# Side-chain swaps in a minibinder against a Bacteroidota thiol-disulfide isomerase

The starting design was a 71-residue minibinder that laid two helices against a largely loop-built surface of a thiol-disulfide isomerase from Bacteroidota. All structures and outcomes described here were computed, not measured.

Target sequence: MKLLFLFILAGSNLLFADWHPDFESARKLAKENGKYILLNFSGSDWCAPCIKLRQEVFDSKDFEQLAHNSLELYDADFPRKKKNQLSKELQESNDALAEKYNPLGKFPYTVILTADGKVVKAWEGYPDNNSALFIDQLKSVCDVKRP

Starting binder: QEETEAKIAFLEALRRRLKRALRELENSEDPNEQEMEYLRIMLDFAEWRLERERRRLRRERRRRRRRRRHQ

Backbone model:
């Protein structure tokens, strides 16, 4: 029992959910594995509802399980503090994603995409501040067995 | 430069639309505080983007002027 639990804990300690370091990595793996992409738009150091959504949904075990099975994850972050500045390349990539998928600048804004970049569903804000509801809605989208 | 100017025009129009939407919601019979806060977040971000694009445009115009002097 100890070796099995140690391997599970070690795997969990690496990452809760596997957020890709850039959008192209998420897109390529989604295409290879026939998965959707979850693209989130966040302001990690200024957007209170974005932080709440992260803590209550994206950092939860239920979301980790769903994502592991069904999604490739990318967080398009727009930090404001100097210590949190992204590389110029990542900031330009996130700007381009916002121009394409979030032109009105909604935060938080969560989008499910096909690997080809077609929008399947989007969520504005954190619906009713209800993590169970949000996860159920994500599951409903992911249960459509078509990438 | 032309692309940057187009982004500025878009963001200025978005800012006006968001300010109007906030005023309409504030004047409604039962204003939803969460929706108003969501619109304030959108407006704040639009203003932040607008400041960045205006700084970018100023840099592009300075570079163009420097190139003309050296030619």
């Amino acid at each position: 029992m100890k070796l099995l639990f140690l391997f599970i804990l070690a795997g969990s300690n690496l990452l809760f959910a596997d957020w890709h370091p850039d959008f192209e990595s998420a897109r390529k793996l989604a295409k290879e594995n026939g998965k959707y992409i979850l693209l989130n738009f966040s302001g990690s150091d200024w957007c209170a509802p974005c932080i709440k959504l992260r803590q209550e949904v994206f950092d939860s075990k239920d979301f980790e399980q769903l994502a592991h099975n069904s999604l490739e994850l990318y967080d398009a972050d727009f930090p404001r503090k100097k210590k949190n500045q992204l590389s110029k390349e990542l900031q330009e990539s996130n700007d381009a994603l916002a121009e394409k998928y979030n032109p009105l600048g909604k935060f938080p804004y969560t989008v499910i995409l096909t690997a080809d970049g077609k929008v399947v569903k989007a969520w504005e804000g954190y619906p009713d501040n209800n993590s169970a509801l949000f996860i159920d809605q994500l599951k409903s989208v992911c249960d459509v067995k078509r990438p | 430069q032309e692309e940057t100017e187009a982004k500025i025009a878009f963001l200025e129009a978005l800012r006006r639309r968001l300010k109007r939407a906030l005023r309409e919601l504030e004047n409604s019979e039962d204003p939803n505080e969460q929706e108003m806060e969501y619109l304030r977040i959108m407006l704040d971000f639009a203003e932040w983007r607008l400041e960045r694009e205006r700084r970018r445009l100023r840099r592009e115009r300075r570079r163009r002027r420097r190139r003309r002097r050296h030619q």

Helix 2 made most of the contacts. Its Phe45 sat among target Trp46, Phe78, Gly105 and Phe107, flanked by binder Tyr38, Ile41, Met42 and Trp48, while Asp44, Arg49 and Arg52 on the same helix supplied polar links. Helix 1 reached the target through Lys7, Phe10 and Leu14. Each mutant was compared with its parent, the best design up to that point.

## Trp48Glu

Binder Trp48 lay against target Arg80. With glutamate there, the mutant ranked far worse and could not be placed reliably on the target. An acid beside an arginine looks attractive, but it probably could not replace the hydrophobic packing surface of the indole.

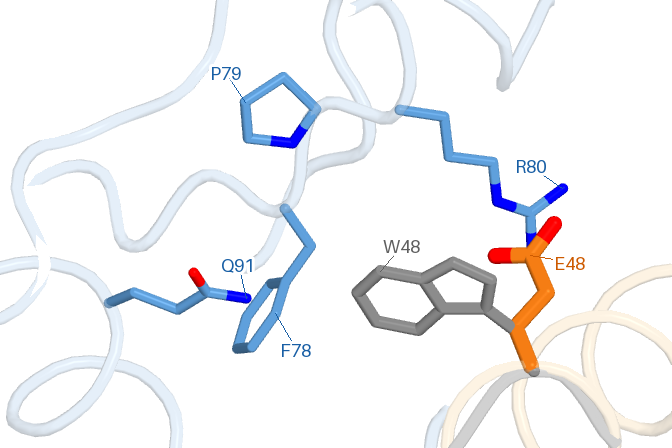
Trp48Glu overlaid on the parent's pose, with the old side chain gray, the new one orange, and target Phe78, Pro79, Arg80 and Gln91 blue. Each close-up shows one of several predicted models, with close polar atoms joined by dashes; the text counts only contacts that most of the models share.

## Phe45Ile

This swap removed the binder ring nestled among target Trp46, Phe78, Gly105 and Phe107. It was predicted to be strongly deleterious, and no dependable binding mode emerged. Isoleucine is hydrophobic too, but its short, branched shape presumably filled this aromatic pocket poorly.

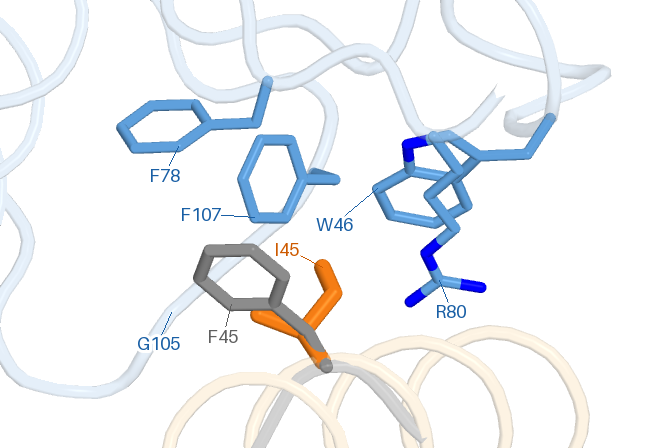
Phe45Ile on the parent's pose, among target Trp46, Phe78, Arg80, Gly105 and Phe107.

## Ile41Tyr

Binder Ile41 touched target Trp46 and Pro49. Tyrosine made the modelled interaction much weaker and left the binder's position uncertain. The larger ring may not have fitted against this part of the target.

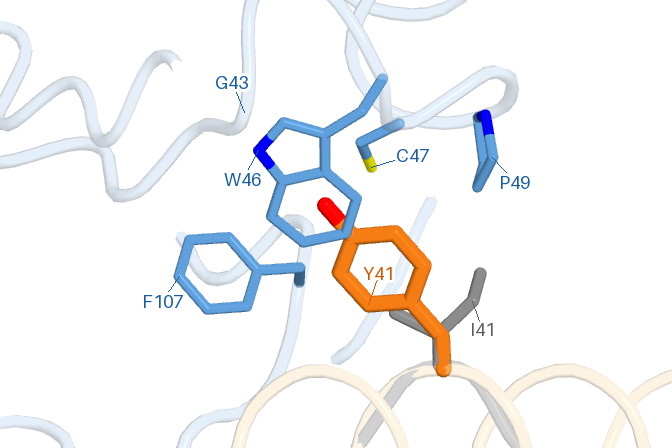
Ile41Tyr on the parent's pose, beside target Trp46, Cys47, Pro49 and Phe107.

## Asp44Ser/Arg49His/Arg52Lys

On helix 2, Asp44 and Arg52 formed salt bridges with target Arg80 and Asp95, respectively, and Arg49 hydrogen-bonded to the backbone of target Pro103. The triple mutant ranked worse. It docked differently, and none of the new side chains held a steady contact. Losing the polar links together was the likely cost, though no single swap can be blamed.

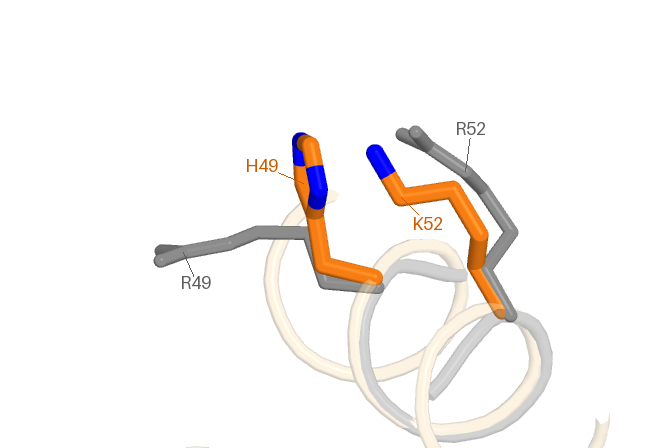
Arg49His and Arg52Lys, with the parent overlaid on the new pose and no target residue near enough to draw.

## Lys7Arg

Lys7, on helix 1, made a salt bridge with target Glu99. Arginine was predicted to be neutral and was not kept. It rested against Glu99 without the bridge, while binder Tyr38 gained a hydrogen bond to the backbone of target Gly125, changes that may have offset each other.

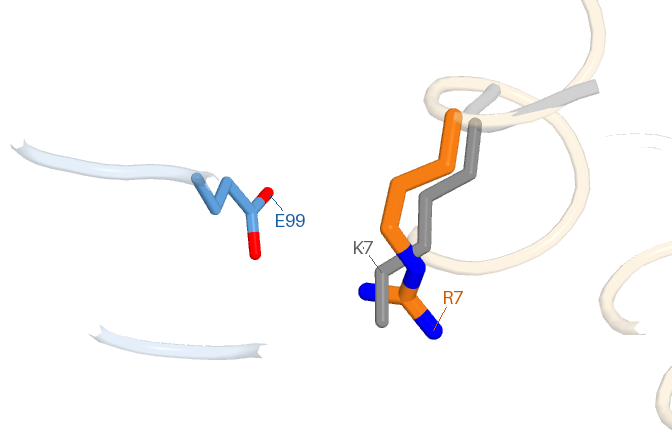
Lys7Arg next to target Glu99.

## Phe45Pro

Proline replaced the binder phenylalanine in the target's aromatic pocket. The mutant was predicted to bind far worse, with no trustworthy placement. Proline lacks both the aromatic ring and a backbone amide hydrogen, so it probably emptied the pocket and disturbed helix 2.

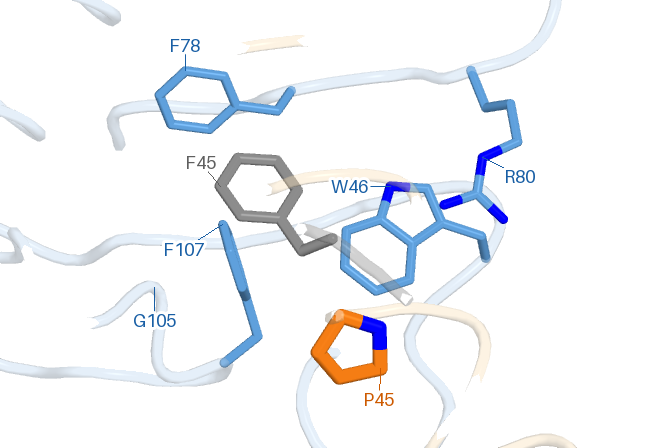
Phe45Pro with target Trp46, Phe78, Arg80, Gly105 and Phe107.

## Phe10Tyr/Ile41Ala/Arg67Gly

Binder Phe10 leaned on target Pro103, binder Ile41 met target Trp46 and Pro49, and Arg67, late in helix 2, had no lasting partner. Together the swaps ranked far worse, and the complex was poorly defined. Lost packing at position 41 is a plausible cause, although glycine could also have loosened the helix end.

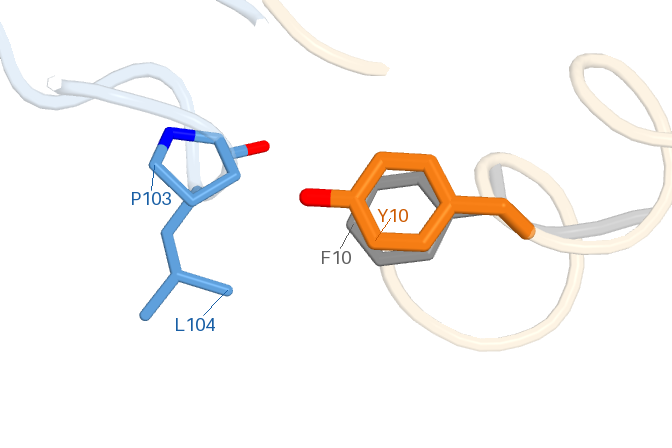
Phe10Tyr on the parent's pose, near target Pro103 and Leu104.

## Arg17His

Arg17, on helix 1, had no regular contact with the target. The histidine mutant ranked better and became the parent. His17 made no steady contact either, but binder Glu37 now met target Pro49, and binder Glu3 came near the like-charged target Glu99. These contacts do not readily explain the gain.

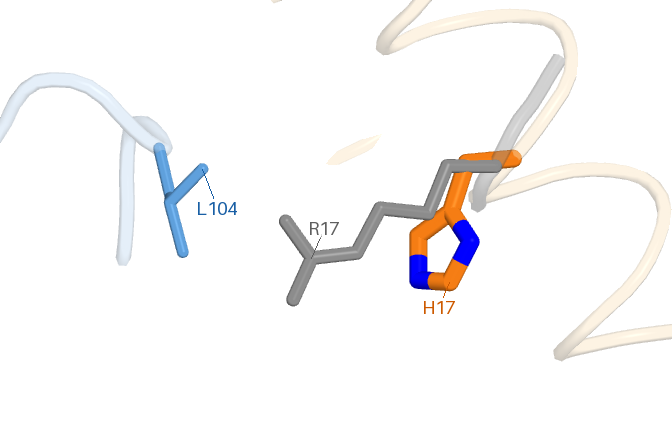
Arg17His near target Leu104.

## Glu37Lys/Asp44Lys/Arg52Ile

Binder Glu37 touched target Pro49, while binder Asp44 and Arg52 paired with target Arg80 and Asp95. The modelled interaction became far weaker when all three changed, and no clear docking remained. Lysine at 44 would face a positive charge and isoleucine cannot form a salt bridge, so electrostatics probably contributed.

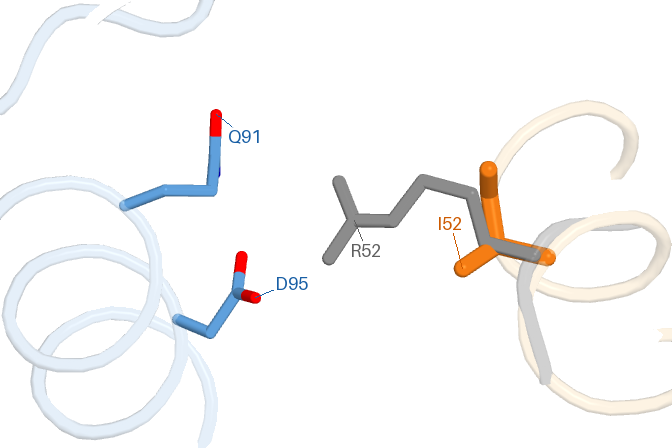
Arg52Ile on the parent's pose, beside target Gln91 and Asp95.

## Phe45Tyr

In this parent, binder Phe45 contacted target Phe78, Gly105 and Phe107. Adding a hydroxyl was predicted to be strongly deleterious, and the binder's placement became unreliable. Burying a polar group can be costly, and with these particular neighbours the interface apparently did not accommodate it.

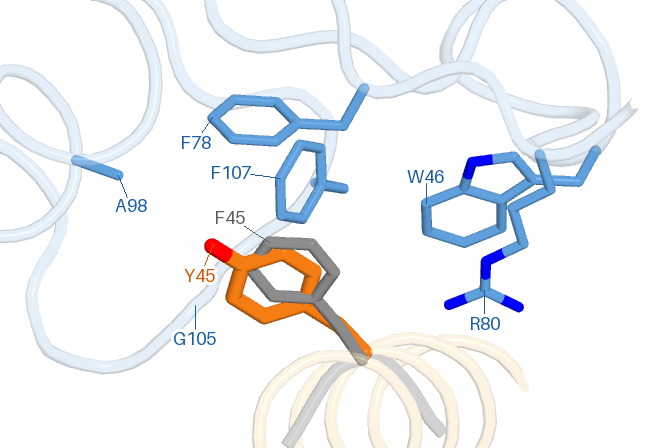
Phe45Tyr amid target Trp46, Phe78, Arg80, Ala98, Gly105 and Phe107.

## Asp44Glu

This swap lengthened the binder acid paired with target Arg80. The mutant ranked worse, even though Glu44 kept the salt bridge and added a hydrogen bond from its backbone to Arg80. The contacts leave the loss unexplained, though a longer, more flexible chain may cost more to hold still.

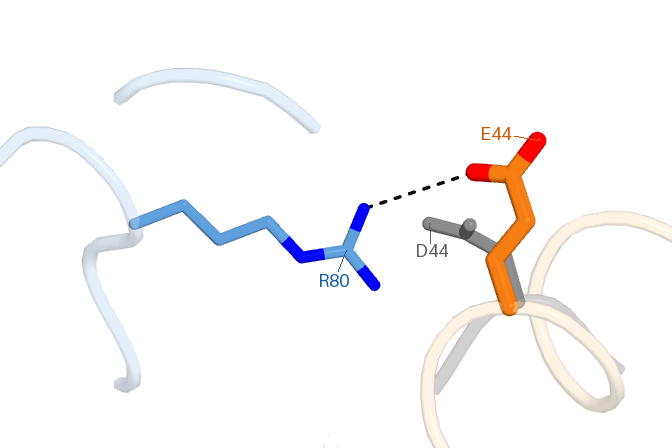
Asp44Glu beside target Arg80.

## Tyr38Leu

Binder Tyr38 lay across target Pro49 and Gly125 and hydrogen-bonded to the backbone of target Tyr126. With leucine, the design was predicted to bind far worse and lacked a convincing position. This parent seemed to rely on the ring, its hydroxyl or both.

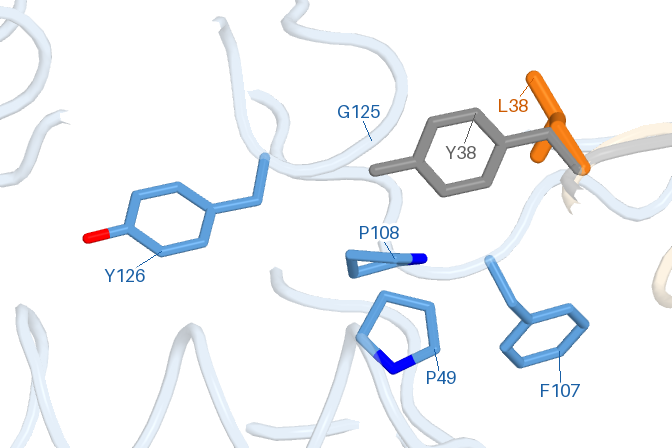
Tyr38Leu on the parent's pose, with target Pro49, Phe107, Pro108, Gly125 and Tyr126.

## Phe10Tyr/Met42Gln

Binder Phe10 rested on target Pro103, and binder Met42 on target Leu104 and Lys106. The pair ranked about level with the parent, which was retained. Tyr10 and Gln42 hydrogen-bonded to the backbones of Pro103 and Leu104, respectively, and Gln42 stayed against Lys106. Trading hydrophobic contact for hydrogen bonds apparently came out even.

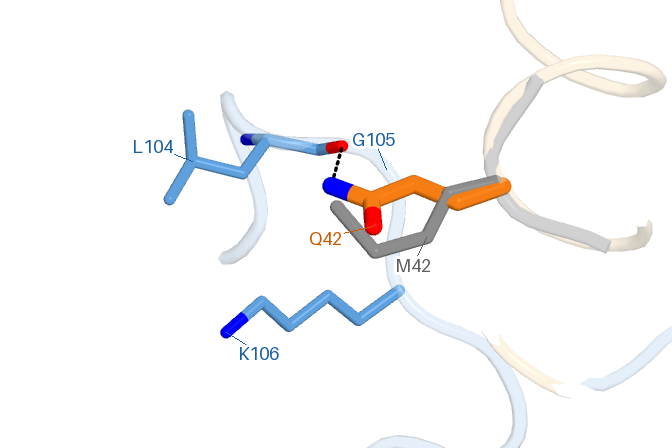
Met42Gln alongside target Leu104, Gly105 and Lys106.

## Leu11Phe/Phe45Tyr

Leu11, on helix 1, had no stable target partner, whereas binder Phe45 met target Phe78, Gly105 and Phe107. The combination was predicted to be deleterious. Phe11 found no partner either, and Tyr45 contacted target Trp46, Phe78, Arg80 and Phe107. Binder Lys7 switched its salt bridge from target Glu99 to Asp95, and binder Glu37 left target Pro49. Tyrosine could thus enter the pocket, perhaps at the price of shifting the surrounding contacts.

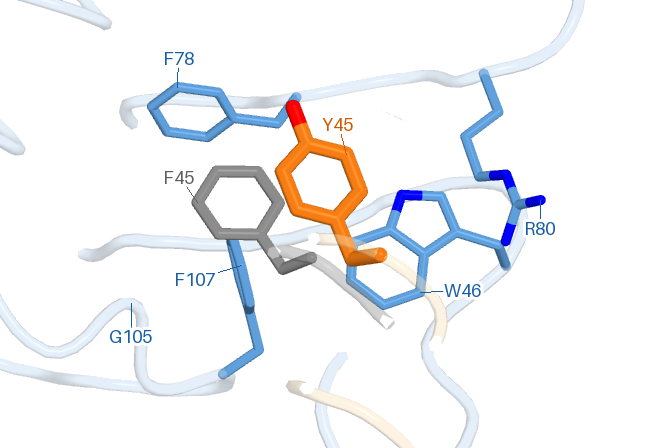
Phe45Tyr surrounded by target Trp46, Phe78, Arg80, Gly105 and Phe107.

## Glu37Ile/Arg49Lys

Binder Glu37 sat against target Pro49, and binder Arg49 hydrogen-bonded to the backbone of target Pro103. The double mutant ranked far worse, and where it would sit was unclear. Lysine keeps the charge but has less reach and fewer hydrogen-bond donors than arginine, so the backbone link may have been lost, although the swap at 37 could equally have contributed.

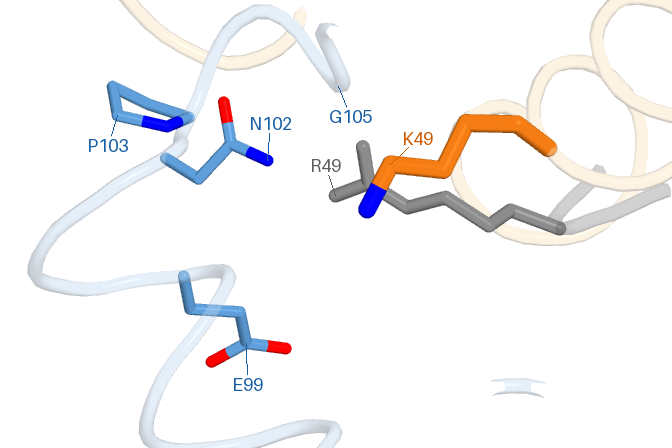
Arg49Lys near target Glu99, Asn102, Pro103 and Gly105.

## Met42Gln/Phe45Tyr

These binder positions lay a helical turn apart, Met42 against target Leu104 and Lys106, and Phe45 in the aromatic pocket. The double mutant was predicted to bind better and became the parent, keeping His17.

Gln42 hydrogen-bonded to the backbone of target Leu104 and still touched Lys106, while Tyr45 met target Trp46, Phe78, Gly105 and Phe107. Farther along helix 2, Trp48 gained contact with target Arg80, Arg49 a salt bridge with target Glu99, and Arg52 contact with target Gln91. Binder Glu37 and Ile41 eased away from target Pro49 and Phe107, respectively.

Tyr45 alone had ranked far worse in the same background, so Gln42 changed its effect. Possibly the glutamine's hold on the loop seated the helix so that the hydroxyl fitted.

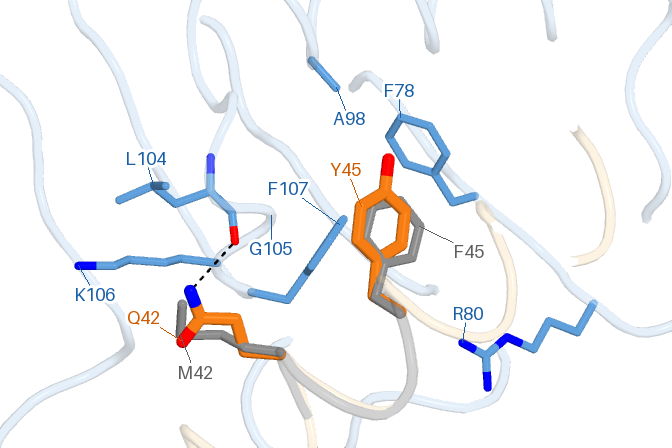
Met42Gln and Phe45Tyr with target Phe78, Leu104, Gly105, Lys106 and Phe107.

## Glu37Leu/Ala46Ile/Trp48Met

On helix 2, Glu37 only grazed target Pro49, Ala46 had no steady partner, and Trp48 lay on target Phe78 and Arg80. The modelled interaction grew stronger, and all three swaps were carried into the new parent.

Met48 kept both of the tryptophan's partners and also reached target Trp46. Binder Ile46 just brushed target Leu104, and Leu37 made no lasting contact. Nearby, binder Ile41 gained target Cys47 and Phe107, and binder Asp44 met target Trp46. A flexible hydrophobic chain at 48 may have let the helix settle more snugly, but none of these swaps was tested alone.

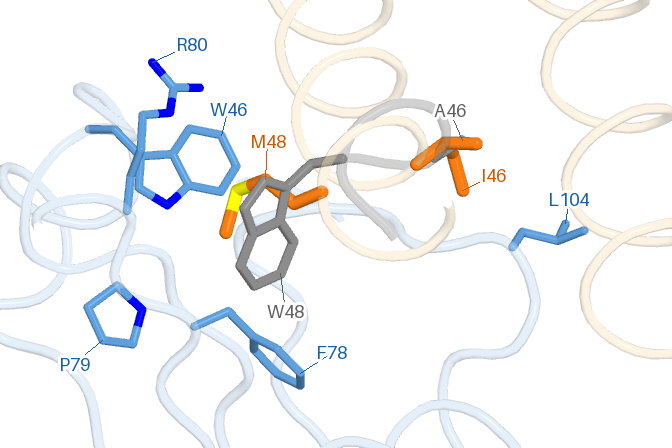
Trp48Met and Ala46Ile with target Trp46, Phe78, Pro79, Arg80 and Leu104.

## Phe10Tyr/Tyr38Leu/Asp44Ala

Binder Phe10 skimmed target Pro103, while binder Tyr38 covered target Pro49 and Gly125 and hydrogen-bonded to the backbone of Tyr126. Binder Asp44 touched target Trp46 and paired with Arg80. The triple swap was predicted to be neutral, so the parent stayed.

Tyr10 lay against Pro103 and hydrogen-bonded to its backbone, Leu38 made only glancing contact with target Pro49 and Phe107, and Ala44 kept Trp46 but lost the salt bridge. Tyr38Leu had been very costly in an earlier parent, so the remodelled core or the accompanying swaps may have compensated.

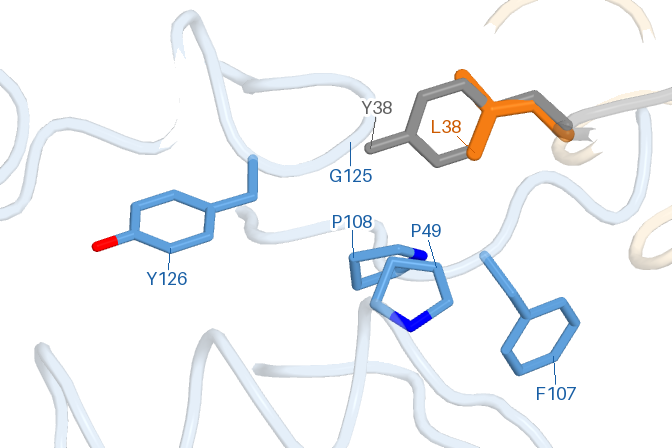
Tyr38Leu beside target Pro49, Phe107, Pro108, Gly125 and Tyr126.

## The resulting design and what the target favours

The best design was Arg17His/Glu37Leu/Met42Gln/Phe45Tyr/Ala46Ile/Trp48Met. It ranked far better than the start, and its interface was predicted with confidence.

Final binder: QEETEAKIAFLEALRRHLKRALRELENSEDPNEQEMLYLRIQLDYIEMRLERERRRLRRERRRRRRRRRHQ

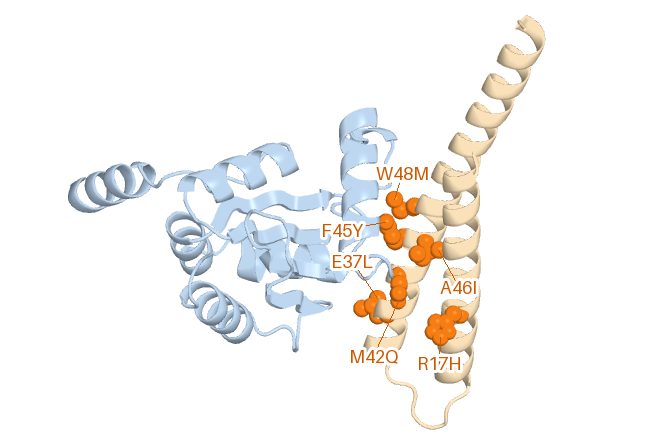
The whole final complex, with the target pale blue, the binder pale orange, and the side chains that differ from the start as orange spheres.

The predictions favour an interface carried by helix 2, with an aromatic ring at binder position 45 among target Trp46, Phe78, Gly105 and Phe107. Phenylalanine served, and tyrosine helped only alongside Gln42 and its hydrogen bond to the backbone of target Leu104. Around that ring they favour isoleucine at 41 and a sizeable hydrophobic side chain, methionine or tryptophan, at 48.

At the rim, they favour aspartate at binder 44 facing target Arg80, arginines at 49 and 52 and a basic residue at 7 facing the acidic patch of target Asp95 and Glu99, and tyrosine at 38. Binder Tyr38 and Asp44 did, however, prove replaceable in the best design when Tyr10 came with the swaps.

The predictions argue against isoleucine or proline at 45, tyrosine at 41, glutamate at 48 or 44, and stripping several salt bridges at once. Because the same swap fared differently with different neighbours, each preference is worth rechecking when the surrounding side chains change.